# A minibinder for thiamine phosphate synthase

A tryptophan, with its broad, flat ring, sits on a helix of the target, a turn away from a leucine on one side and an arginine on the other. Neighbouring strands and loops add prolines and more aromatic rings. The target is thiamine phosphate synthase from a Bacteroidota bacterium, and the binder is a 69-residue miniprotein.

Target sequence: MRPYFEAMAVTPPHLEDLDRWTEQALRRGATALVLRLIHPPPLAKLWEWARRWVGVPWIAHARWATQCIGWGLHFPAPATPPGPKPDPSYLYGQSCHTPEEVRQAATWASYVWVGPFFPTPSHPGEQRFFPLEGLQELVQAYPALPVVAIGGLDTPERIQAVLQAGAKGFAAIRYFLG

Starting binder: MTLQKRFIVSVKLVRAMVNGEDFKPEDYGMEDDVEEFEDLVDEFKEIVDKNKDIVIESMKRNGFKLKLN

Here is the predicted structure of the unmutated complex.
Amino acid sequence: MRPYFEAMAVTPPHLEDLDRWTEQALRRGATALVLRLIHPPPLAKLWEWARRWVGVPWIAHARWATQCIGWGLHFPAPATPPGPKPDPSYLYGQSCHTPEEVRQAATWASYVWVGPFFPTPSHPGEQRFFPLEGLQELVQAYPALPVVAIGGLDTPERIQAVLQAGAKGFAAIRYFLG
Amino acid sequence: MTLQKRFIVSVKLVRAMVNGEDFKPEDYGMEDDVEEFEDLVDEFKEIVDKNKDIVIESMKRNGFKLKLN
């Protein structure tokens, strides 16, 4: 079984068909499904979806915690520590843009997203990217923390670059959209 | 109630429901918020009653030790 953090498929902000997105993400090798929709589906529809797609872990944006009981939770940057876990293995993820944010998250997070690494059509004006050398340094500093690369990872070549730099996995929106 | 407290209460409450255990507001620091606690109980009971097998699967994936077997 592949670790959940190897290939994390992230929803775009808006989707008309969550099931079609899920099928396509799994076909492209997703090891976890991260729901980060601006407008969550109704509660009943969310659990109908979960029932259909039990084969991989579900992770939700932390603001939806009470709708997604038992799911992993992903916290945006910057975040206050979530407090004690109900169980040490509970999945809490954190988005990080700087090494300082990783240092803070390392005290509580199960995994971190670090980025962005490459330009993306969603953010055409972005000029600051996390360097691949910095990724290697983070992984060396936190060998037990899954450091997951994110941001512009929409081609196999870009994904391979971050994995070769030591990332334990990657997270992407567009790669999983086909 | 803060998002973090609501999350912690929600997870512990659903775990108790799945395990068939009792739950009271004071066990969750909500003795001063009984109506809010009861609203949470109503919401989660509906979810658990309709989706127990899937909720159990999700909690097992997150490392919860459940008393079901």

All structures and binding effects here are computed estimates that only experiments could confirm. Edits always refer to the binder, and each variant is built on the running best and compared with it.

## The first helix and the tail

Arg15Tyr/Phe64Glu changes the binder's first helix and the loop at its tail. Neither old residue has known partners, since the starting design cannot be placed reliably on the target. Following these edits, predicted binding is reduced, and the start remains the running best. The variant's placement is also uncertain, so contacts offer no explanation.

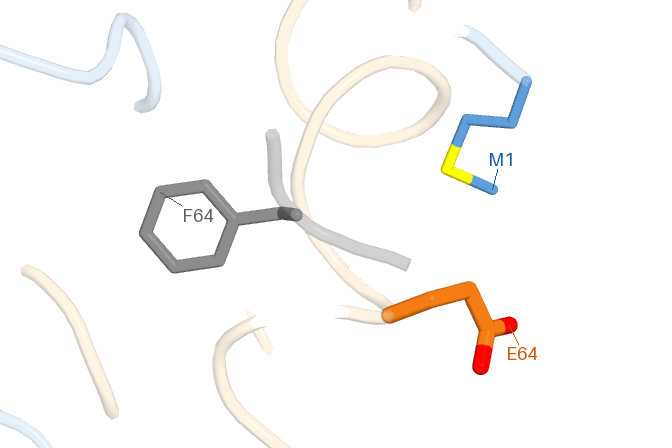
Phe64Glu with target Met1, the old binder laid onto the new pose; in close-ups the old side chain is gray, the new one orange and the target's residues blue. In every panel, a dashed line is a polar contact in that particular model; the description keeps to bonds found in a majority of the models.

Gln4Asn shortens an amide side chain in the first helix, again with no established partner. With this edit, the binder likely ranks above the running best, and Asn4 is carried forward. The binder now has a defined position, with Asn4 grazing target Pro82, Gly83 and Pro84. Such light contact hardly explains the gain.

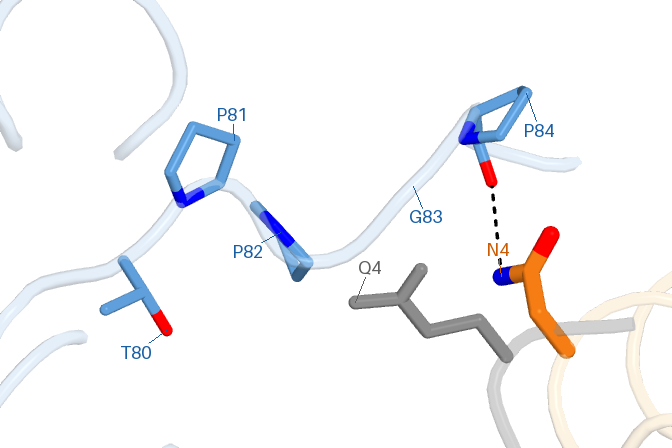
Gln4Asn beside the target loop from Thr80 to Pro84.

Arg6Tyr/Val14Ala/Glu43Gln spans both helices. Binder Arg6 rests on target Thr66 and Val14 on target Ile69, while Glu43 has no steady partner. With these edits, the binder is predicted to bind better, and all three are kept. Tyr6 stays on Thr66, Ala14 only brushes Ile69, and Gln43 hydrogen-bonds to the backbone of Thr66. An amide can donate a hydrogen bond where a carboxylate cannot, which may help. Other contacts shift too, with binder Phe7 trading target Ala65 for Phe75, so no single edit earns the credit.

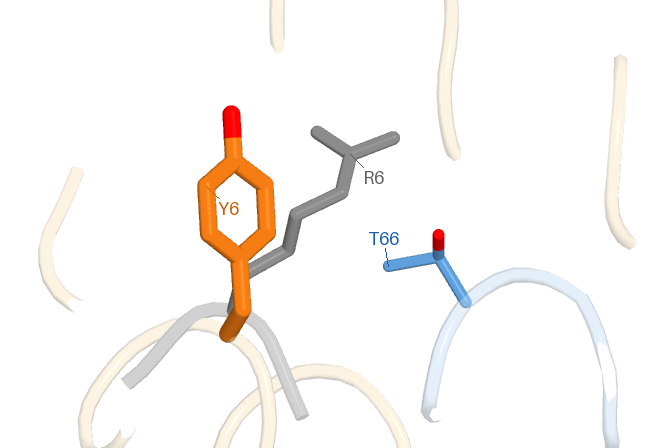
Arg6Tyr with target Thr66, the old binder laid onto the new pose.

## Around target Trp47 and Ile69

Ile54Val trims a second-helix residue that nestles among target Trp47, Ala50, Arg51, Val54 and Trp58. If this edit goes ahead, the running best is expected to be roughly matched as a binder, so Ile54 stays. The valine loses target Val54 but keeps the other partners, suggesting that either branched hydrophobic side chain covers enough of this patch.

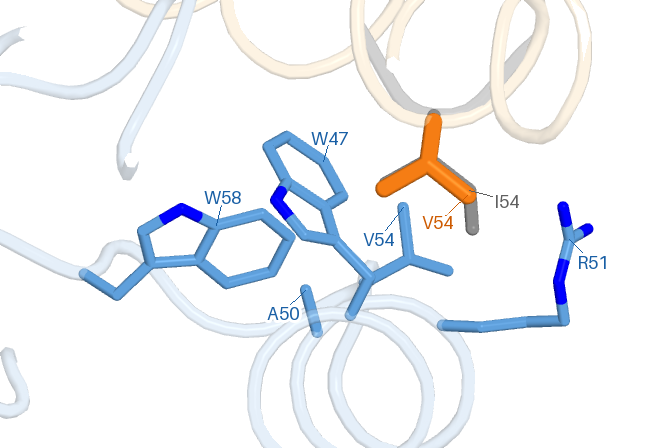
Ile54Val among target Trp47, Ala50, Arg51, Val54 and Trp58.

In Val11Gln/Ala14Val/Gln43Glu/Lys50Glu, the outgoing Val11 lies against target Pro86 and Tyr90, Ala14 skims target Ile69, Gln43 bonds to the target's Thr66 backbone, and Lys50 grazes target Arg51. The modelled interaction loses a great deal of strength against the running best, and the edits are dropped. No reliable placement remains. Val14 and Glu43 were compatible with a defined position earlier, which casts suspicion on Gln11 or Glu50 without proving either responsible.

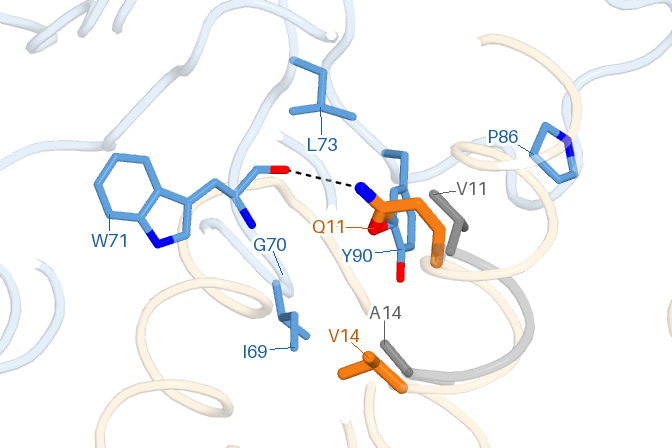
Val11Gln and Ala14Val with target Ile69, Gly70, Trp71, Leu73, Pro86 and Tyr90.

## The target's loops

Tyr6Arg/Phe64Trp replaces binder rings that lean on target Thr66 and Tyr90, respectively. Following these edits, predicted binding is enhanced, and both join the running best. Arg6 hydrogen-bonds to Thr66 and lies along target Arg63, while the larger Trp64 covers target Gly70 as well as Tyr90. Either change could account for the gain. Notice that Tyr6 arrived in an improved variant and leaves in another: a group of edits can succeed without every member helping.

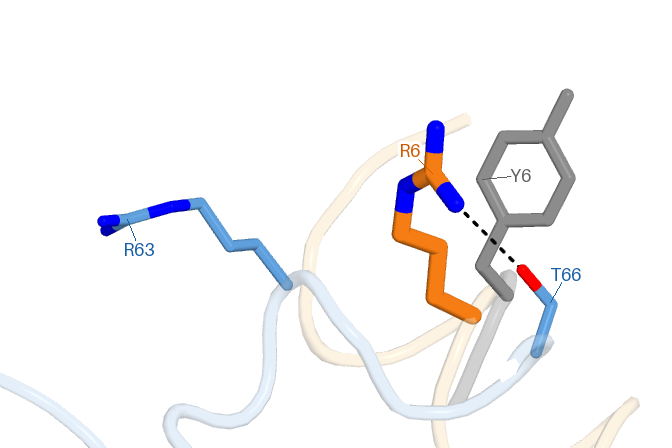
Tyr6Arg beside target Arg63 and Thr66.

Lys12Leu removes a charge from a first-helix position that only just reaches target Pro86. With this edit, the binder likely ranks alongside the running best, and Lys12 is retained. Leu12 finds no steady partner, so its hydrophobic surface probably has nothing to bury against.

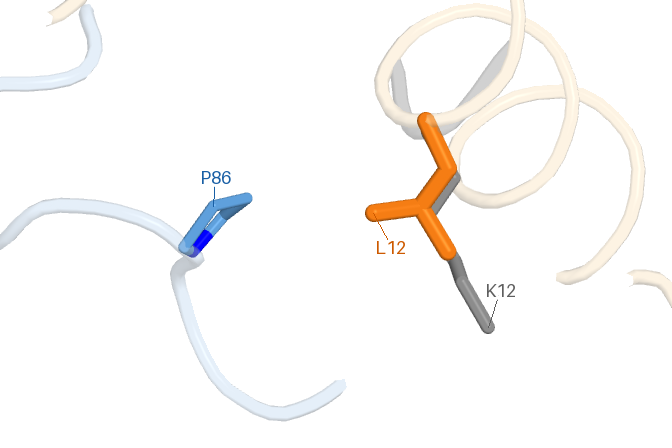
Lys12Leu near target Pro86.

Ile47Met/Gly63His changes the second helix and the tail. Binder Ile47 fits among target Leu43, Trp47, Gln67 and Ile69, and the Gly63 backbone hydrogen-bonds to target Ser89. With these edits, the binder is predicted to bind far worse, and neither is kept. His63 preserves the bond and adds contact with Ser89, but Met47 loses Gln67, and binder Ile54 and Arg61 slip off target Val54 and Pro57. Flexible methionine may seat the helix less well than branched isoleucine, though the histidine could share the blame.

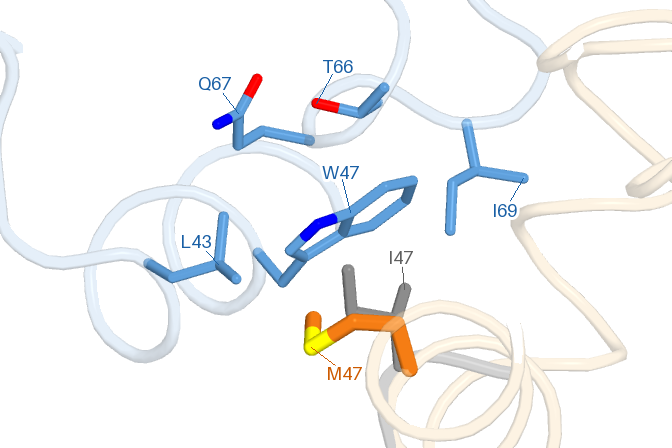
Ile47Met among target Leu43, Trp47, Thr66, Gln67 and Ile69.

Leu3Glu/Asn4Glu/Ser58Thr/Trp64Phe touches both ends of the binder. Leu3 contacts target Ala62, Arg63, Phe75 and Pro76, and Asn4 rests on target Pro82 while bonding to the Pro81 backbone. Ser58 meets target Trp58 and the Gly70 backbone, and Trp64 covers target Gly70 and Tyr90. If these edits go ahead, the running best is expected to remain the better binder, so it stands. Glu3 retains only Arg63, Glu4 loses the hydrogen bond, and Phe64 trades Gly70 for target Asp87, while Thr58 keeps serine's contacts. Placing acids against a largely nonpolar surface is a plausible cost.

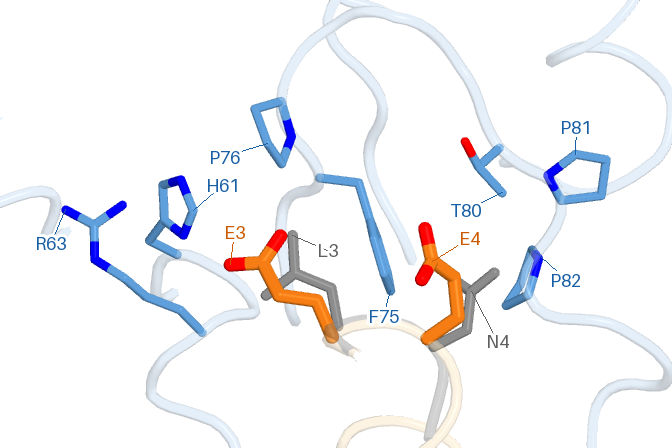
Asn4Glu and Leu3Glu with target His61, Arg63, Phe75, Pro76 and Thr80 to Pro82.

Val11Arg/Ala14Thr alters first-helix residues that sit on target Pro86 and Tyr90 and lightly touch target Ile69, respectively. The modelled interaction gains strength over the running best, and both edits are adopted. Arg11 lies against Tyr90, Thr14 makes fuller contact with Ile69, and binder Asn51 gains a hydrogen bond to target Arg51. Arginine often pairs well with aromatic rings, and threonine reaches further than alanine, so both may contribute.

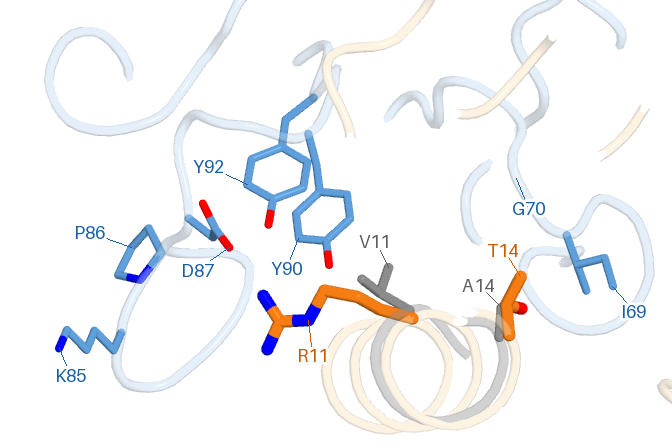
Val11Arg and Ala14Thr with target Ile69, Gly70, Lys85, Pro86, Asp87, Tyr90 and Tyr92.

## The second helix and the target's tryptophans

Ile47Val/Asn51Glu/Val55Trp/Gly63Thr changes three binder residues that all touch target Trp47. Ile47 also meets target Leu43 and Ile69, Asn51 bonds to target Arg51, and Val55 reaches Ile69; in the tail, Gly63 brushes target Ser89. Following these edits, predicted binding is sharply reduced, and all are discarded. The binder no longer settles into a dependable position. Shrinking one side chain while greatly enlarging a neighbour may spoil the fit around Trp47, but the effects cannot be separated.

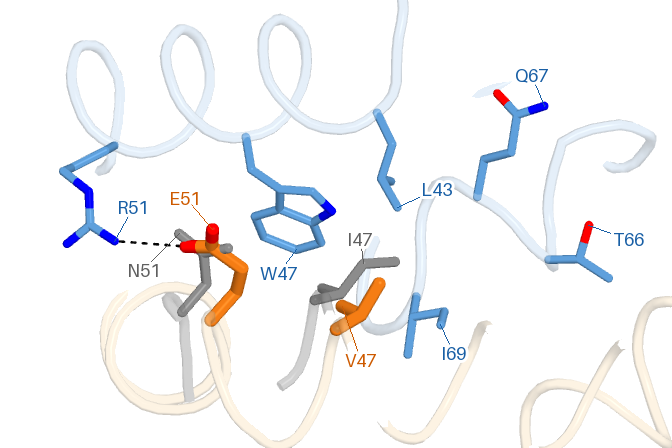
Ile47Val and Asn51Glu with target Leu43, Trp47, Arg51, Thr66, Gln67 and Ile69.

Arg11Val/Ile54Tyr replaces the arginine on target Tyr90 and the isoleucine against target Trp47, Ala50, Arg51 and Val54. With these edits, the binder likely ranks far below the running best, which is unchanged. Its position again becomes uncertain. Earlier designs docked with Val11, so the stronger suspect is Tyr54, whose ring may be too bulky here.

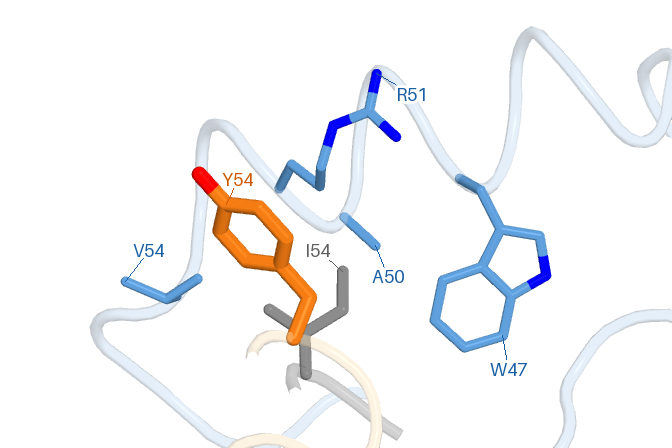
Ile54Tyr with target Trp47, Ala50, Arg51 and Val54.

Asn4Glu/Arg11Gln/Ile54Lys/Trp64Phe alters that same Ile54, along with Asn4 on target Pro81 and Pro82, Arg11 on target Tyr90, and Trp64, which touches Tyr90 and shares a backbone hydrogen bond with target Ser89. With these edits, the binder is predicted to bind much worse, and none is retained. Gln11 and Phe64 stay on Tyr90, but the hydrogen bonds at binder positions 4 and 64 disappear. Lys54 leaves target Trp47 and Ala50, while binder Lys50 and Asp53 lose their polar links to target Arg51. A positive charge beside that arginine is one likely source of trouble.

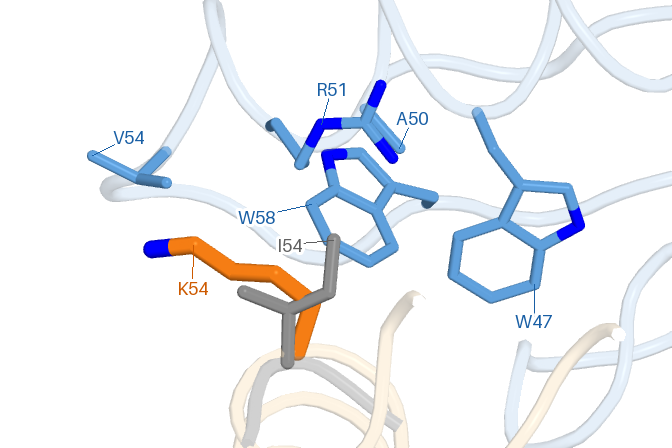
Ile54Lys with target Trp47, Ala50, Arg51, Val54 and Trp58.

## The aromatic patches and their edges

Thr2Ser/Phe7Val/Asp32Gly/Ile54Val combines two loop positions that lack steady partners with two interface positions. Binder Phe7 contacts target Leu73, Phe75, Pro82, Tyr90 and Tyr92, while Ile54 occupies its patch by target Trp47. If these edits go ahead, the running best is expected to be outperformed, so all four are carried forward. Val7 keeps every partner but Tyr90, and binder Arg11 now touches and hydrogen-bonds to Tyr92. Binder Val54 trades target Val54 for Trp58. Since Ile54Val alone was about neutral, the gain may come from Val7 making room for Arg11, although the loop edits could act indirectly.

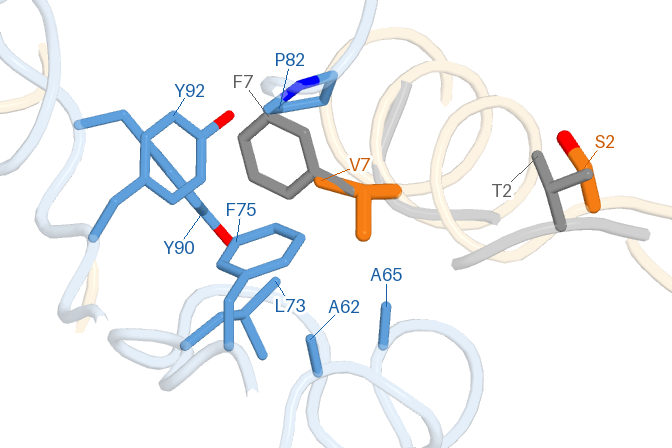
Phe7Val and Thr2Ser with target Ala62, Ala65, Leu73, Phe75, Pro82, Tyr90 and Tyr92.

Ile47Ser/Lys50Arg/Asn51Asp changes Ile47, set against target Leu43, Trp47 and Ile69, and two binder residues that hydrogen-bond to target Arg51, Lys50 through its backbone. The modelled interaction is far weaker than that of the running best, and the edits are set aside. Ser47 loses Leu43, Arg50 only skims target Ala44 and Arg51, and binder Arg11 loses its packing against target Tyr92. Asp51 does form a salt bridge with Arg51, but this probably cannot repay the lost hydrophobic contact.

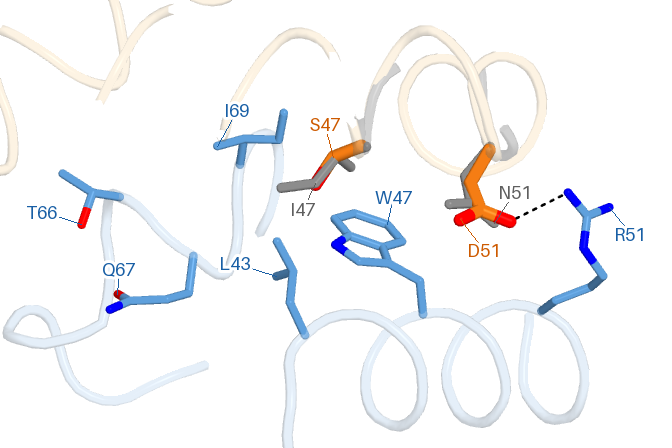
Ile47Ser and Asn51Asp with target Leu43, Trp47, Arg51, Thr66, Gln67 and Ile69.

Asn4Gln/Gly63Met lengthens the amide at target Pro81 and Pro82 and replaces the glycine grazing target Ser89. Following these edits, predicted binding is essentially unaltered, and the running best stays. Gln4 reproduces asparagine's contacts, so either amide seems to serve in this setting, despite the earlier gain from Gln4Asn. Met63 reaches target Tyr90 while binder Trp64 loses target Gly70, perhaps an even exchange.

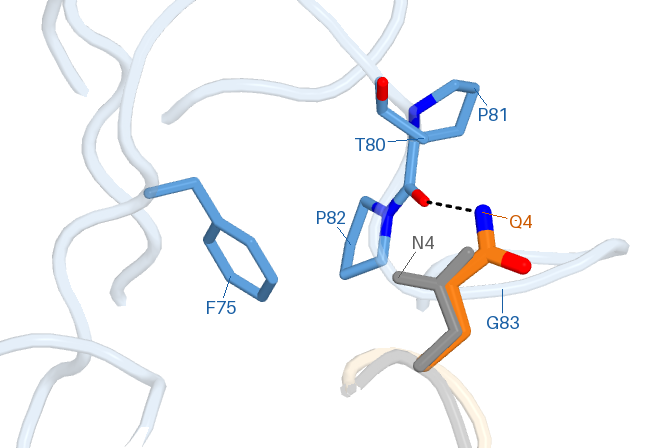
Asn4Gln with target Phe75 and Thr80 to Gly83.

Glu57Arg/Gly63Asp reverses the charge of a residue resting on target Val54 and puts an acid in place of the glycine near target Ser89. With these edits, the binder likely ranks level with the running best, and neither is adopted. Arg57 still rests on Val54, suggesting that charge matters little there. Asp63 brushes target Ser89 and Tyr90, and binder Trp64 loses Gly70 and Tyr90 at no evident net cost, so those tail contacts may be dispensable.

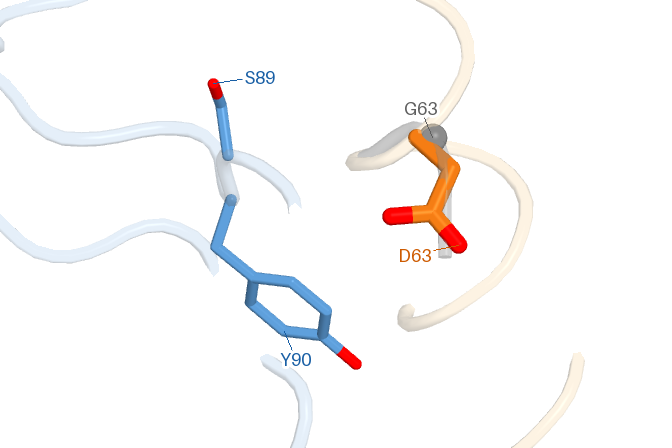
Gly63Asp beside target Ser89 and Tyr90.

Ile8Phe enlarges a first-helix residue that leans on target Pro82. With this edit, the binder is predicted to bind about equally well, and Ile8 stays. The ring lies on target Pro84 instead, apparently swapping one proline contact for a comparable one.

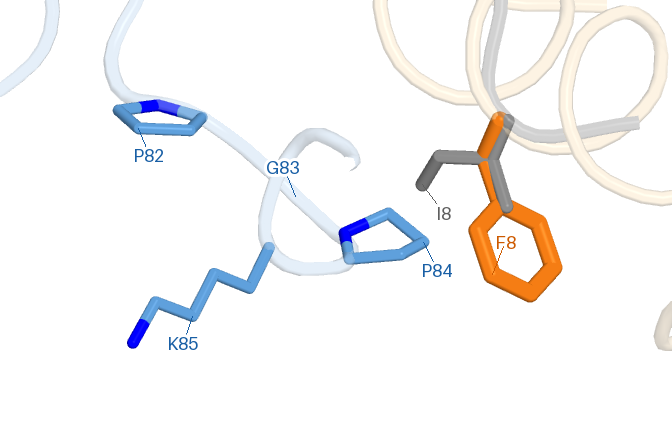
Ile8Phe along target Pro82, Gly83, Pro84 and Lys85.

## The whole interface

The best design overall is the one produced by Thr2Ser/Phe7Val/Asp32Gly/Ile54Val, which also inherits Asn4, Arg11, Thr14, Gln43 and Trp64. It is predicted to bind far better than the start, with a confidently modelled interface.

Final binder: MSLNKRVIVSRKLTRAMVNGEDFKPEDYGMEGDVEEFEDLVDQFKEIVDKNKDVVIESMKRNGWKLKLN

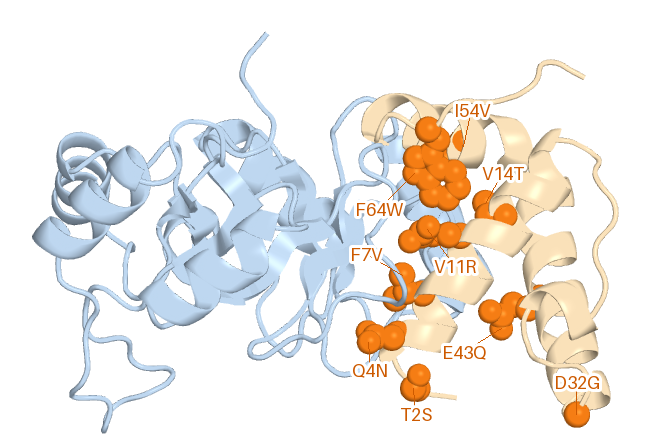
The final complex, with the target pale blue, the binder pale orange and side chains that differ from the start as orange spheres.

The predictions favor compact, branched hydrophobic residues around target Trp47: isoleucine at binder position 47, isoleucine or valine at 54, and valine at 55. Every variant replacing Ile47 fares much worse, though always alongside other edits. Beside this core, binder Lys50, Asn51 and Asp53 make polar links to target Arg51, and Gln43 and Ser58 bond to the target's backbone.

On the first helix, they favor Leu3 and Val7 against target Phe75, an amide at position 4 for the target's Pro81 backbone, Arg11 against target Tyr90 and Tyr92, and Thr14 on target Ile69. Binder positions 8, 12 and 57 tolerate the changes tried, and position 63 accepts methionine or aspartate. Tryptophan is a reasonable choice at 64, though its own contribution is uncertain.

Judging from the combined edits, the predictions favor avoiding acids at binder positions 3 and 4, glutamine at 11, a large ring or positive charge at 54, and any trade of hydrophobic contact around target Trp47 for a salt bridge.